Designing a nanobody against a NIPSNAP domain-containing protein

Target, a NIPSNAP domain-containing protein: MIHQLRIYEIFEHNKSAFHARFRDHAQRIMRKYGFEIVSMWEANSSQRTEFVYLLTWPDEVTKNAAWAKFMADEEWKEIKRVTSAEHGDLVGSIEDRVLVPTDYSPAFPGSS

Starting nanobody, with both chains numbered sequentially as shown: EVQLVESGGGVVQPGGSLRLSCAASGFTFSNGVLYWYRQAAGIERELIANILPEGYAEYVDSVKGRFTISRDNSENTMYLQMNSLRAEDTGLYYCASEVRTSGGGEGEDKDYWGQGTLVTVSS

The two are predicted to dock like this:
């Protein structure tokens, strides 16, 4: 079991469009390909606004296969194109970290 | 400016092989997801393979085991090795890329397409 931490730079002027796209479209299409989102957060600093989410995977092979299929999904590609044309870029920089749990890490509350 | 140029298409007999190349310029290849599409006459363009920045590849069933996608980030080039070619593989082959264009390297994806290279499989 591994985790994947995703940190997106998002922008105050259009973050409502980002959240709508992620809430209404990205999550659904991700679930189609077996993504399991542990949780999602906003974070703010003096430097930028961030959208942060954590994924869980059985292994890296499963993670890579799911990401390849998600990135090839034509509905998702069209949604990104349309929203970018209407609102400009919704996401700036992306940080991505594969995490291996320690053996003393507690389980997430409410996870099944 | 991002530019994709396919090459390596041609006429080949059934059971033959071809190697297609897609040369990219104007972006850092290592961060993009790369795609091969094909379009046969009278059919919508179809995705046949993609490859993630770290080299993981996926294929549609009709080409799995016969085609191999690969990338060489140092050369800004993607390849499609096509083996055991069949008449139904005839078509125009396009490469495509999702390009990160925002500051900081990774941002909103934009799709770029090559002009295509023709593959004809005939006896």
């Amino acid at each position: 079991m591994i985790h994947q931490l995703r940190i997106y730079e998002i922008f105050e002027h259009n973050k409502s469009a980002f959240h709508a796209r992620f809430r209404d479209h990205a999550q659904r299409i991700m679930r189609k390909y077996g993504f399991e989102i542990v949780s999602m957060w906003e974070a703010n600093s003096s430097q930028r606004t961030e959208f942060v989410y954590l994924l869980t995977w059985p292994d890296e092979v499963t993670k890579n296969a799911a990401w390849a299929k998600f990135m090839a999904d034509e509905e998702w590609k069209e949604i990104k194109r349309v929203t970018s044309a209407e609102h400009g870029d919704l996401v700036g920089s992306i940080e991505d970290r594969v995490l291996v749990p320690t053996d003393y890490s507690p389980a997430f509350p409410g996870s099944s | 400016e991002v530019q994709l140029v396919e090459s390596g298409g041609g006429v080949v007999q059934p059971g033959g092989s071809l190697r297609l190349s897609c040369a990219a310029s104007g972006f850092t290849f290592s961060n993009g997801v790369l795609y091969w599409y094909r379009q046969a006459a009278g059919i919508e363009r179809e995705l046949i393979a993609n490859i993630l920045p770290e080299g993981y590849a996926e294929y549609v069933d009709s080409v799995k085991g016969r085609f191999t996608i690969s990338r060489d980030n140092s050369e800004n080039t993607m390849y499609l090795q096509m083996n055991s070619l069949r008449a139904e593989d005839t078509g125009l082959y396009y490469c495509a890329s999702e390009v990160r264009t925002s500051g900081g390297g990774e941002g909103e994806d934009k799709d770029y397409w090559g002009q295509g290279t023709l593959v004809t499989v005939s006896s």

All structures and binding outcomes here are computed predictions, and none has been measured.

1. What happens to binding when the binder carries E54Y? Result: Predicted binding deteriorates, so the starting design remains the incumbent, the best so far. Binder E54, in CDR2, only grazes target K63 and N64. The tyrosine design has no reliable pose, so its contacts cannot explain the decline.

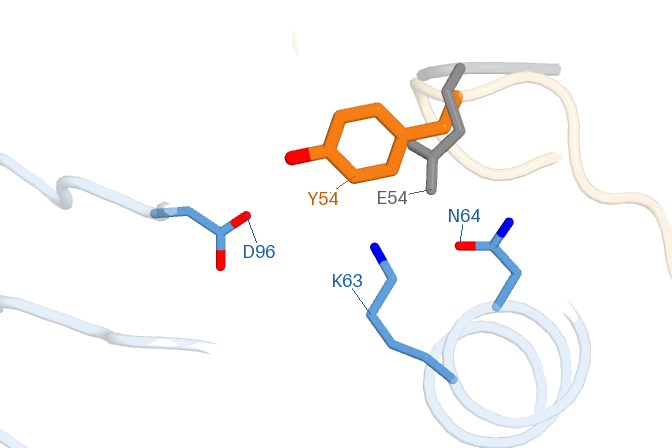
E54Y is laid onto the earlier pose near target K63, N64 and D96, with the old side chain gray, the new one orange and target residues blue. Each close-up shows one of several predicted models, with close polar atoms joined by dashes; the text follows the consensus of the predictions, so the two can differ.

2. How does Y35L/E106M rate as a change to the binder? Result: Harmful, by prediction. Binder Y35, in CDR1, hydrogen-bonds to the backbone of target M71 and rests against M71 and A72, while binder E106, in CDR3, has no stable partner. Leucine cannot make that hydrogen bond, a plausible cost, but the two swaps are not tested separately.

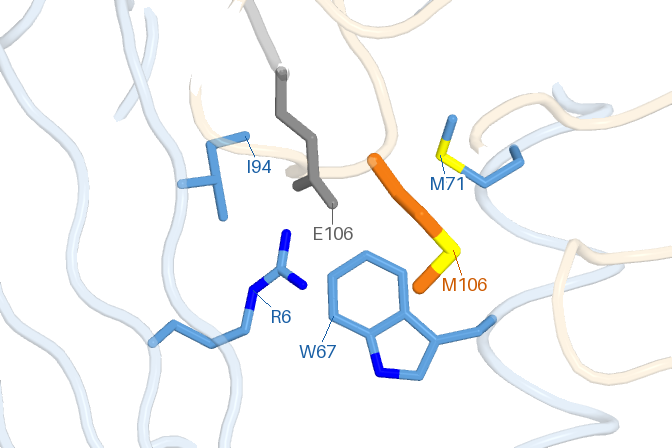
E106M is overlaid on the earlier pose among target R6, W67, M71 and I94.

3. Relative to the incumbent, would N50S be expected to raise or lower binding? Result: Lower it, most likely. Binder N50, in CDR2, touches target A68 and hydrogen-bonds to its backbone. Serine is also polar but may be too short to reach.

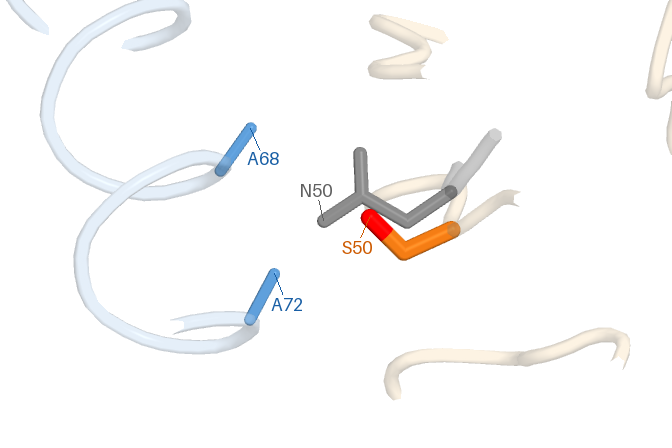
N50S is shown beside target A68 and A72.

4. Does D111K give the target a stronger partner than the incumbent? Result: No, a weaker one is predicted. Binder D111, in CDR3, forms a salt bridge with target K77. Reversing the charge probably turns that attraction into repulsion.

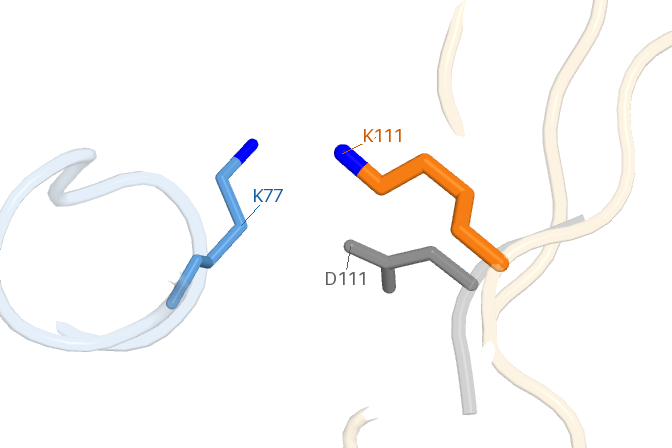
D111K is shown with target K77.

5. Is D109K favourable or unfavourable for binding? Result: Unfavourable, as modelled. Binder D109, in CDR3, pairs with the positive charge of target K80. A lysine cannot keep that salt bridge and is presumably unwelcome near the target's own lysines.

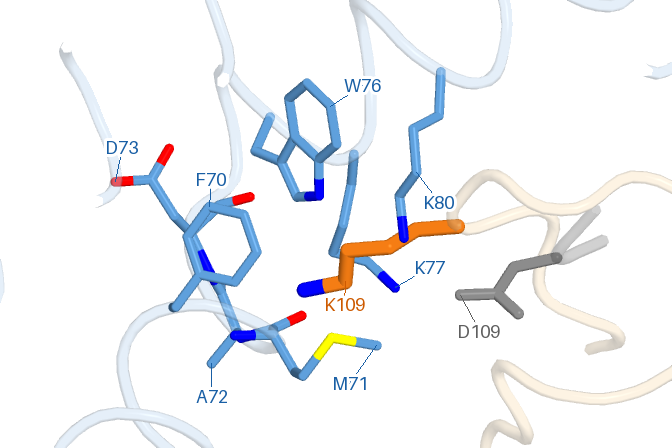
D109K is laid onto the earlier pose near target W76, K77 and K80.

6. What happens to binding with E54L? Result: It is predicted to deteriorate. Binder E54 lies at the edge of target K63 and N64, and the leucine design cannot be placed with confidence. Leucine and tyrosine both lose here, suggesting that hydrophobic bulk suits these polar neighbours poorly.

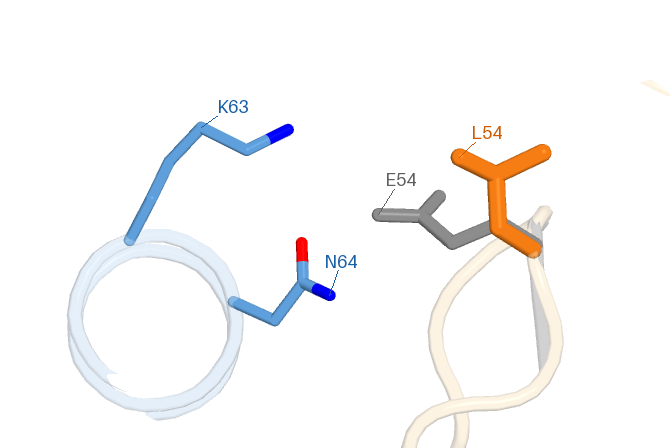
E54L is overlaid on the earlier pose beside target K63 and N64.

7. How does E98D rate as a modification? Result: The prediction is that it harms binding. Binder E98, in CDR3, makes a salt bridge with target K80. Aspartate keeps the charge but is one carbon shorter, so reach may matter here.

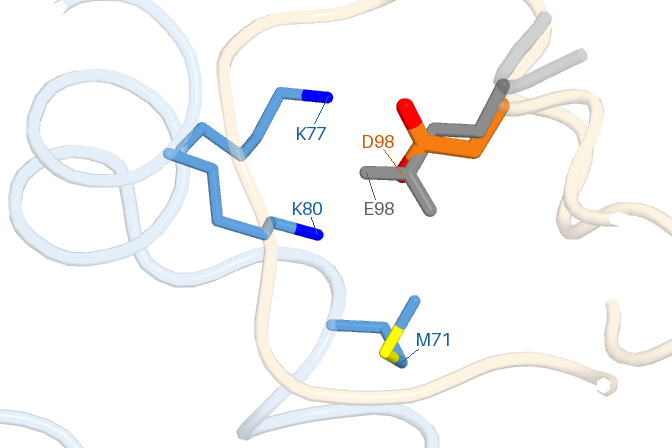
E98D is laid onto the earlier pose near target M71, K77 and K80.

8. Would L52W/Y56Q be expected to raise or lower binding? Result: Lower it, most likely. Both CDR2 residues lie against a target helix, binder L52 on target N64, W67 and A68, and binder Y56 on target N64, A65 and A68. Tryptophan may crowd the helix, and glutamine lacks the ring's broad surface. Either swap could be responsible.

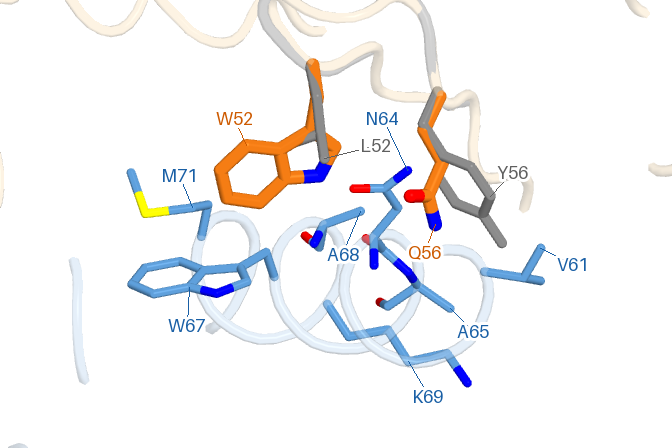
L52W/Y56Q is overlaid on the earlier pose along target N64, A65, W67 and A68.

9. Does N50S/E98D make a stronger partner for the target? Result: No, it is predicted to make a weaker one. Shortening both side chains puts the hydrogen bond to target A68 and the salt bridge with target K80 at risk. Each swap loses alone, and combining them brings no rescue.

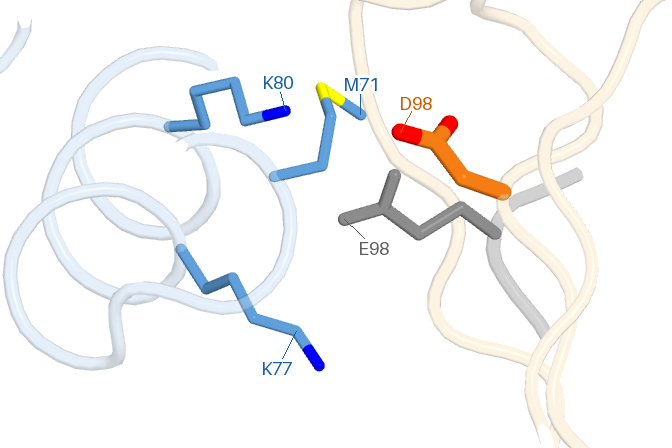
E98D is shown with target M71, K77 and K80.

10. Is V33M favourable or unfavourable? Result: Unfavourable for predicted binding. Binder V33, in CDR1, sits against target M71. Methionine is also hydrophobic but longer, so the space may suit only a compact side chain.

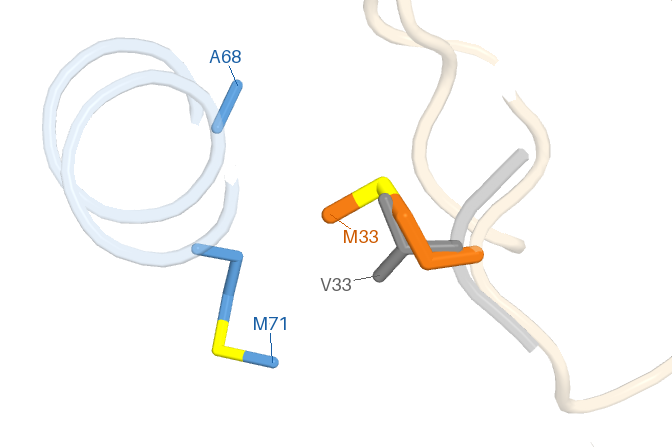
V33M is shown beside target A68 and M71.

11. What happens when the binder carries R100Y? Result: Modelled binding deteriorates. Binder R100, in CDR3, makes only glancing contact with target M71. With no dependable pose for the tyrosine design, the contacts leave this outcome unexplained.

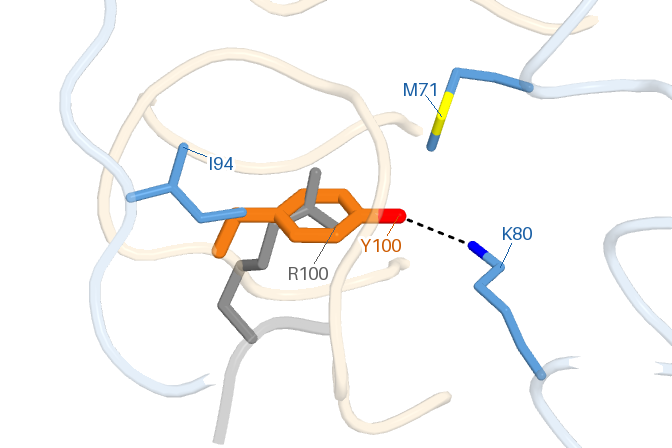
R100Y is shown among target M71, K80 and I94.

12. How does N50A rate for binding? Result: Harmful, as computed. Alanine cannot form the side-chain hydrogen bond from binder N50 to the backbone of target A68. Since serine also loses, the position seems to need both asparagine's length and its polar amide.

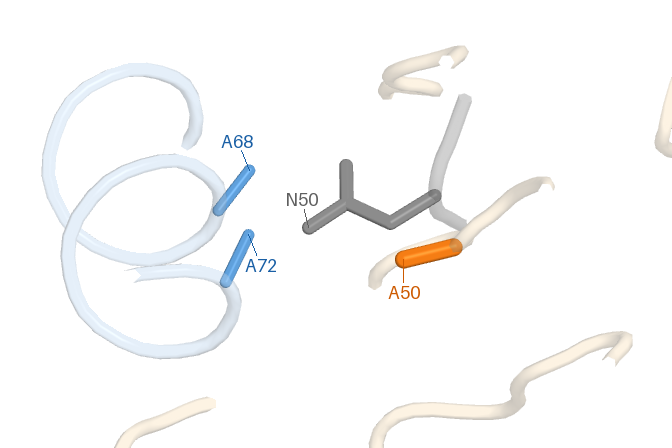
N50A is shown beside target A68 and A72.

13. Would E54N be expected to raise or lower binding? Result: Raise it, by a large predicted margin, and this design becomes the incumbent. Where glutamate only brushes the target, binder N54 hydrogen-bonds to target N64. Elsewhere, binder D109 gains a salt bridge with target R21, and binder framework residue L47 loses contact with target A72. Tyrosine and leucine also remove the charge, so the benefit probably comes from a short amide placed to hydrogen-bond.

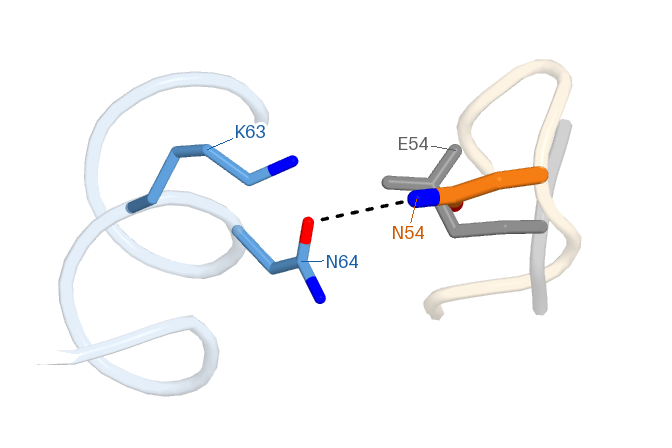
E54N is shown with target K63 and N64.

14. Does Y56T give the target a stronger partner than the new incumbent? Result: No, a far weaker one is predicted. The ring of binder Y56 covers target N64, A65 and A68. Small alanine side chains leave a helix face open to a flat ring, and threonine is probably too small to span it.

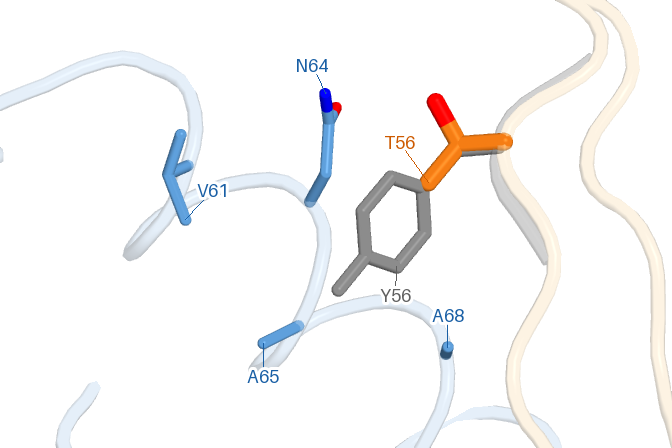
Y56T is laid onto the earlier pose near target V61, N64, A65 and A68.

15. Is L52A favourable or unfavourable for binding? Result: Strongly unfavourable, by prediction. Binder L52 nestles against target N64, W67 and A68. Trimming it to a methyl group likely leaves a gap, though the alanine design has no trustworthy pose to confirm this.

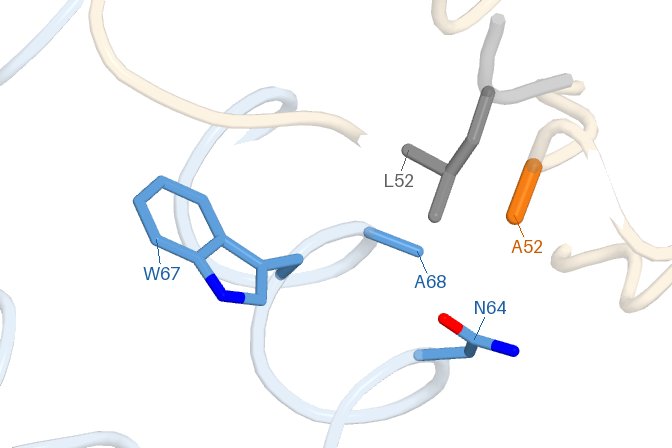
L52A is shown against target N64, W67 and A68.

16. What happens to binding with E106F? Result: Predicted binding improves greatly, and the incumbent now carries E54N/E106F. Unlike the unpartnered glutamate, binder F106 presses against target W67 and M71, and its backbone hydrogen-bonds to target R6. Burying an aromatic ring on this hydrophobic patch plausibly drives the gain. The pose also shifts: binder R100 and S102 engage target G92, and binder G105 forms a backbone-to-backbone hydrogen bond with target I94. Binder E98 loses its salt bridge with target K80, while binder D109 loses its bridge with target R21 and its packing against K80.

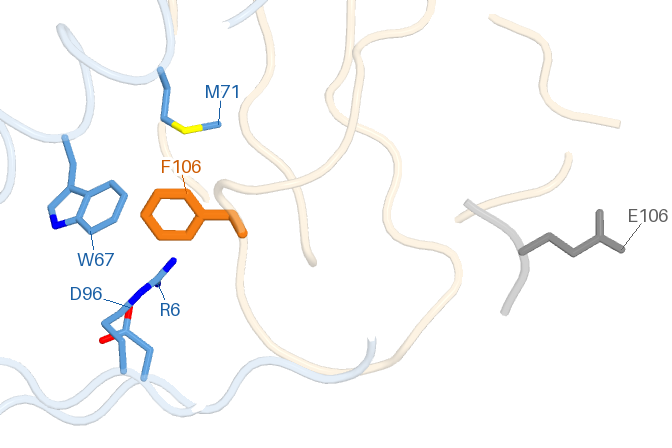
E106F is shown near target R6, W67, M71 and D96, with the old binder laid onto the new pose.

17. How does V33W rate as a change? Result: Very harmful to modelled binding. Tryptophan keeps valine's contact with target M71 and adds target W67, and binder E98 gains salt bridges with target K77 and K80. However, binder Y35, L52 and S102 lose their packing against target M71, W67 and G92, respectively. The large ring appears to displace its neighbours, in keeping with the decline for V33M.

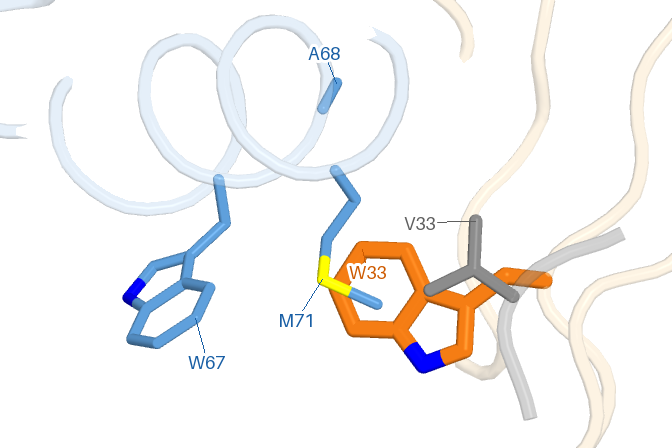
V33W is shown beside target W67, A68 and M71.

18. Would R100S/D109G be expected to raise or lower binding? Result: Raise it, most likely, and both swaps are kept. Binder R100 hydrogen-bonds to the backbone of target G92 and leans on target I94, whereas serine only skims G92. Binder G109 retains a backbone hydrogen bond to target K80 while removing a negative charge close to target D89. Binder E98 gains contact with target M71, and binder E108 loses a backbone hydrogen bond to target R21. Relief of charge repulsion may help, but neither swap is tested alone.

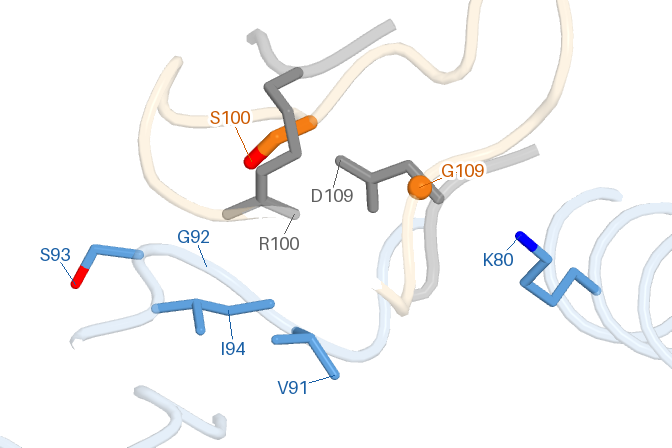
R100S/D109G is shown with target K80, V91, G92, S93 and I94.

The best design overall carries E54N/R100S/E106F/D109G, has a confidently modelled interface and is predicted to bind far better than the start.

Its sequence: EVQLVESGGGVVQPGGSLRLSCAASGFTFSNGVLYWYRQAAGIERELIANILPNGYAEYVDSVKGRFTISRDNSENTMYLQMNSLRAEDTGLYYCASEVSTSGGGFGEGKDYWGQGTLVTVSS

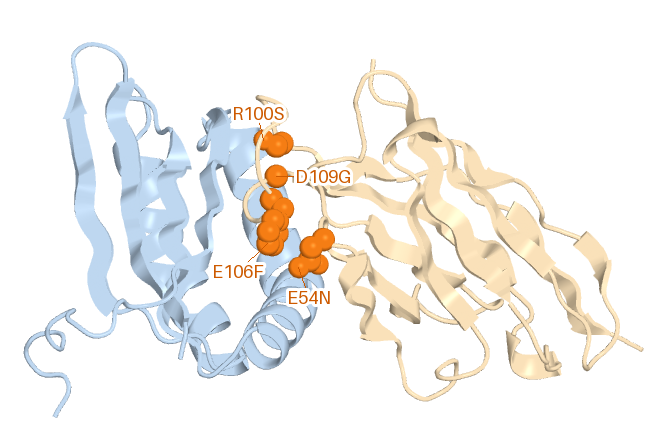
The whole final complex shows the target in pale blue, the binder in pale orange and the side chains that differ from the start as orange spheres.

What does this target want from a binder? The predictions favour well-fitted hydrophobic packing on the target helix spanning N64 to A72. The binder supplies a compact V33 against target M71, an aliphatic L52 against target W67, a flat Y56 ring over target A65 and A68, and an aromatic F106 on target W67 and M71. Hydrogen bonds accompany this packing, from binder Y35 and N50 to the helix backbone and from the short amide of binder N54 to target N64.

Farther along, the predictions favour acidic side chains facing basic ones, with binder D111 at target K77 and binder E108 at target R21. Binder Y37 hydrogen-bonds to target E74 and K77, and the CDR3 backbone at G104 pairs with the target strand at I94. Small residues at binder positions 100 and 109 are favoured as a pair once F106 is present.

On the binder, the predictions argue against enlarging position 33, shortening 50, 52, 56 or 98, placing leucine or tyrosine at 54 or tyrosine at 100, and putting lysine at 109 or 111.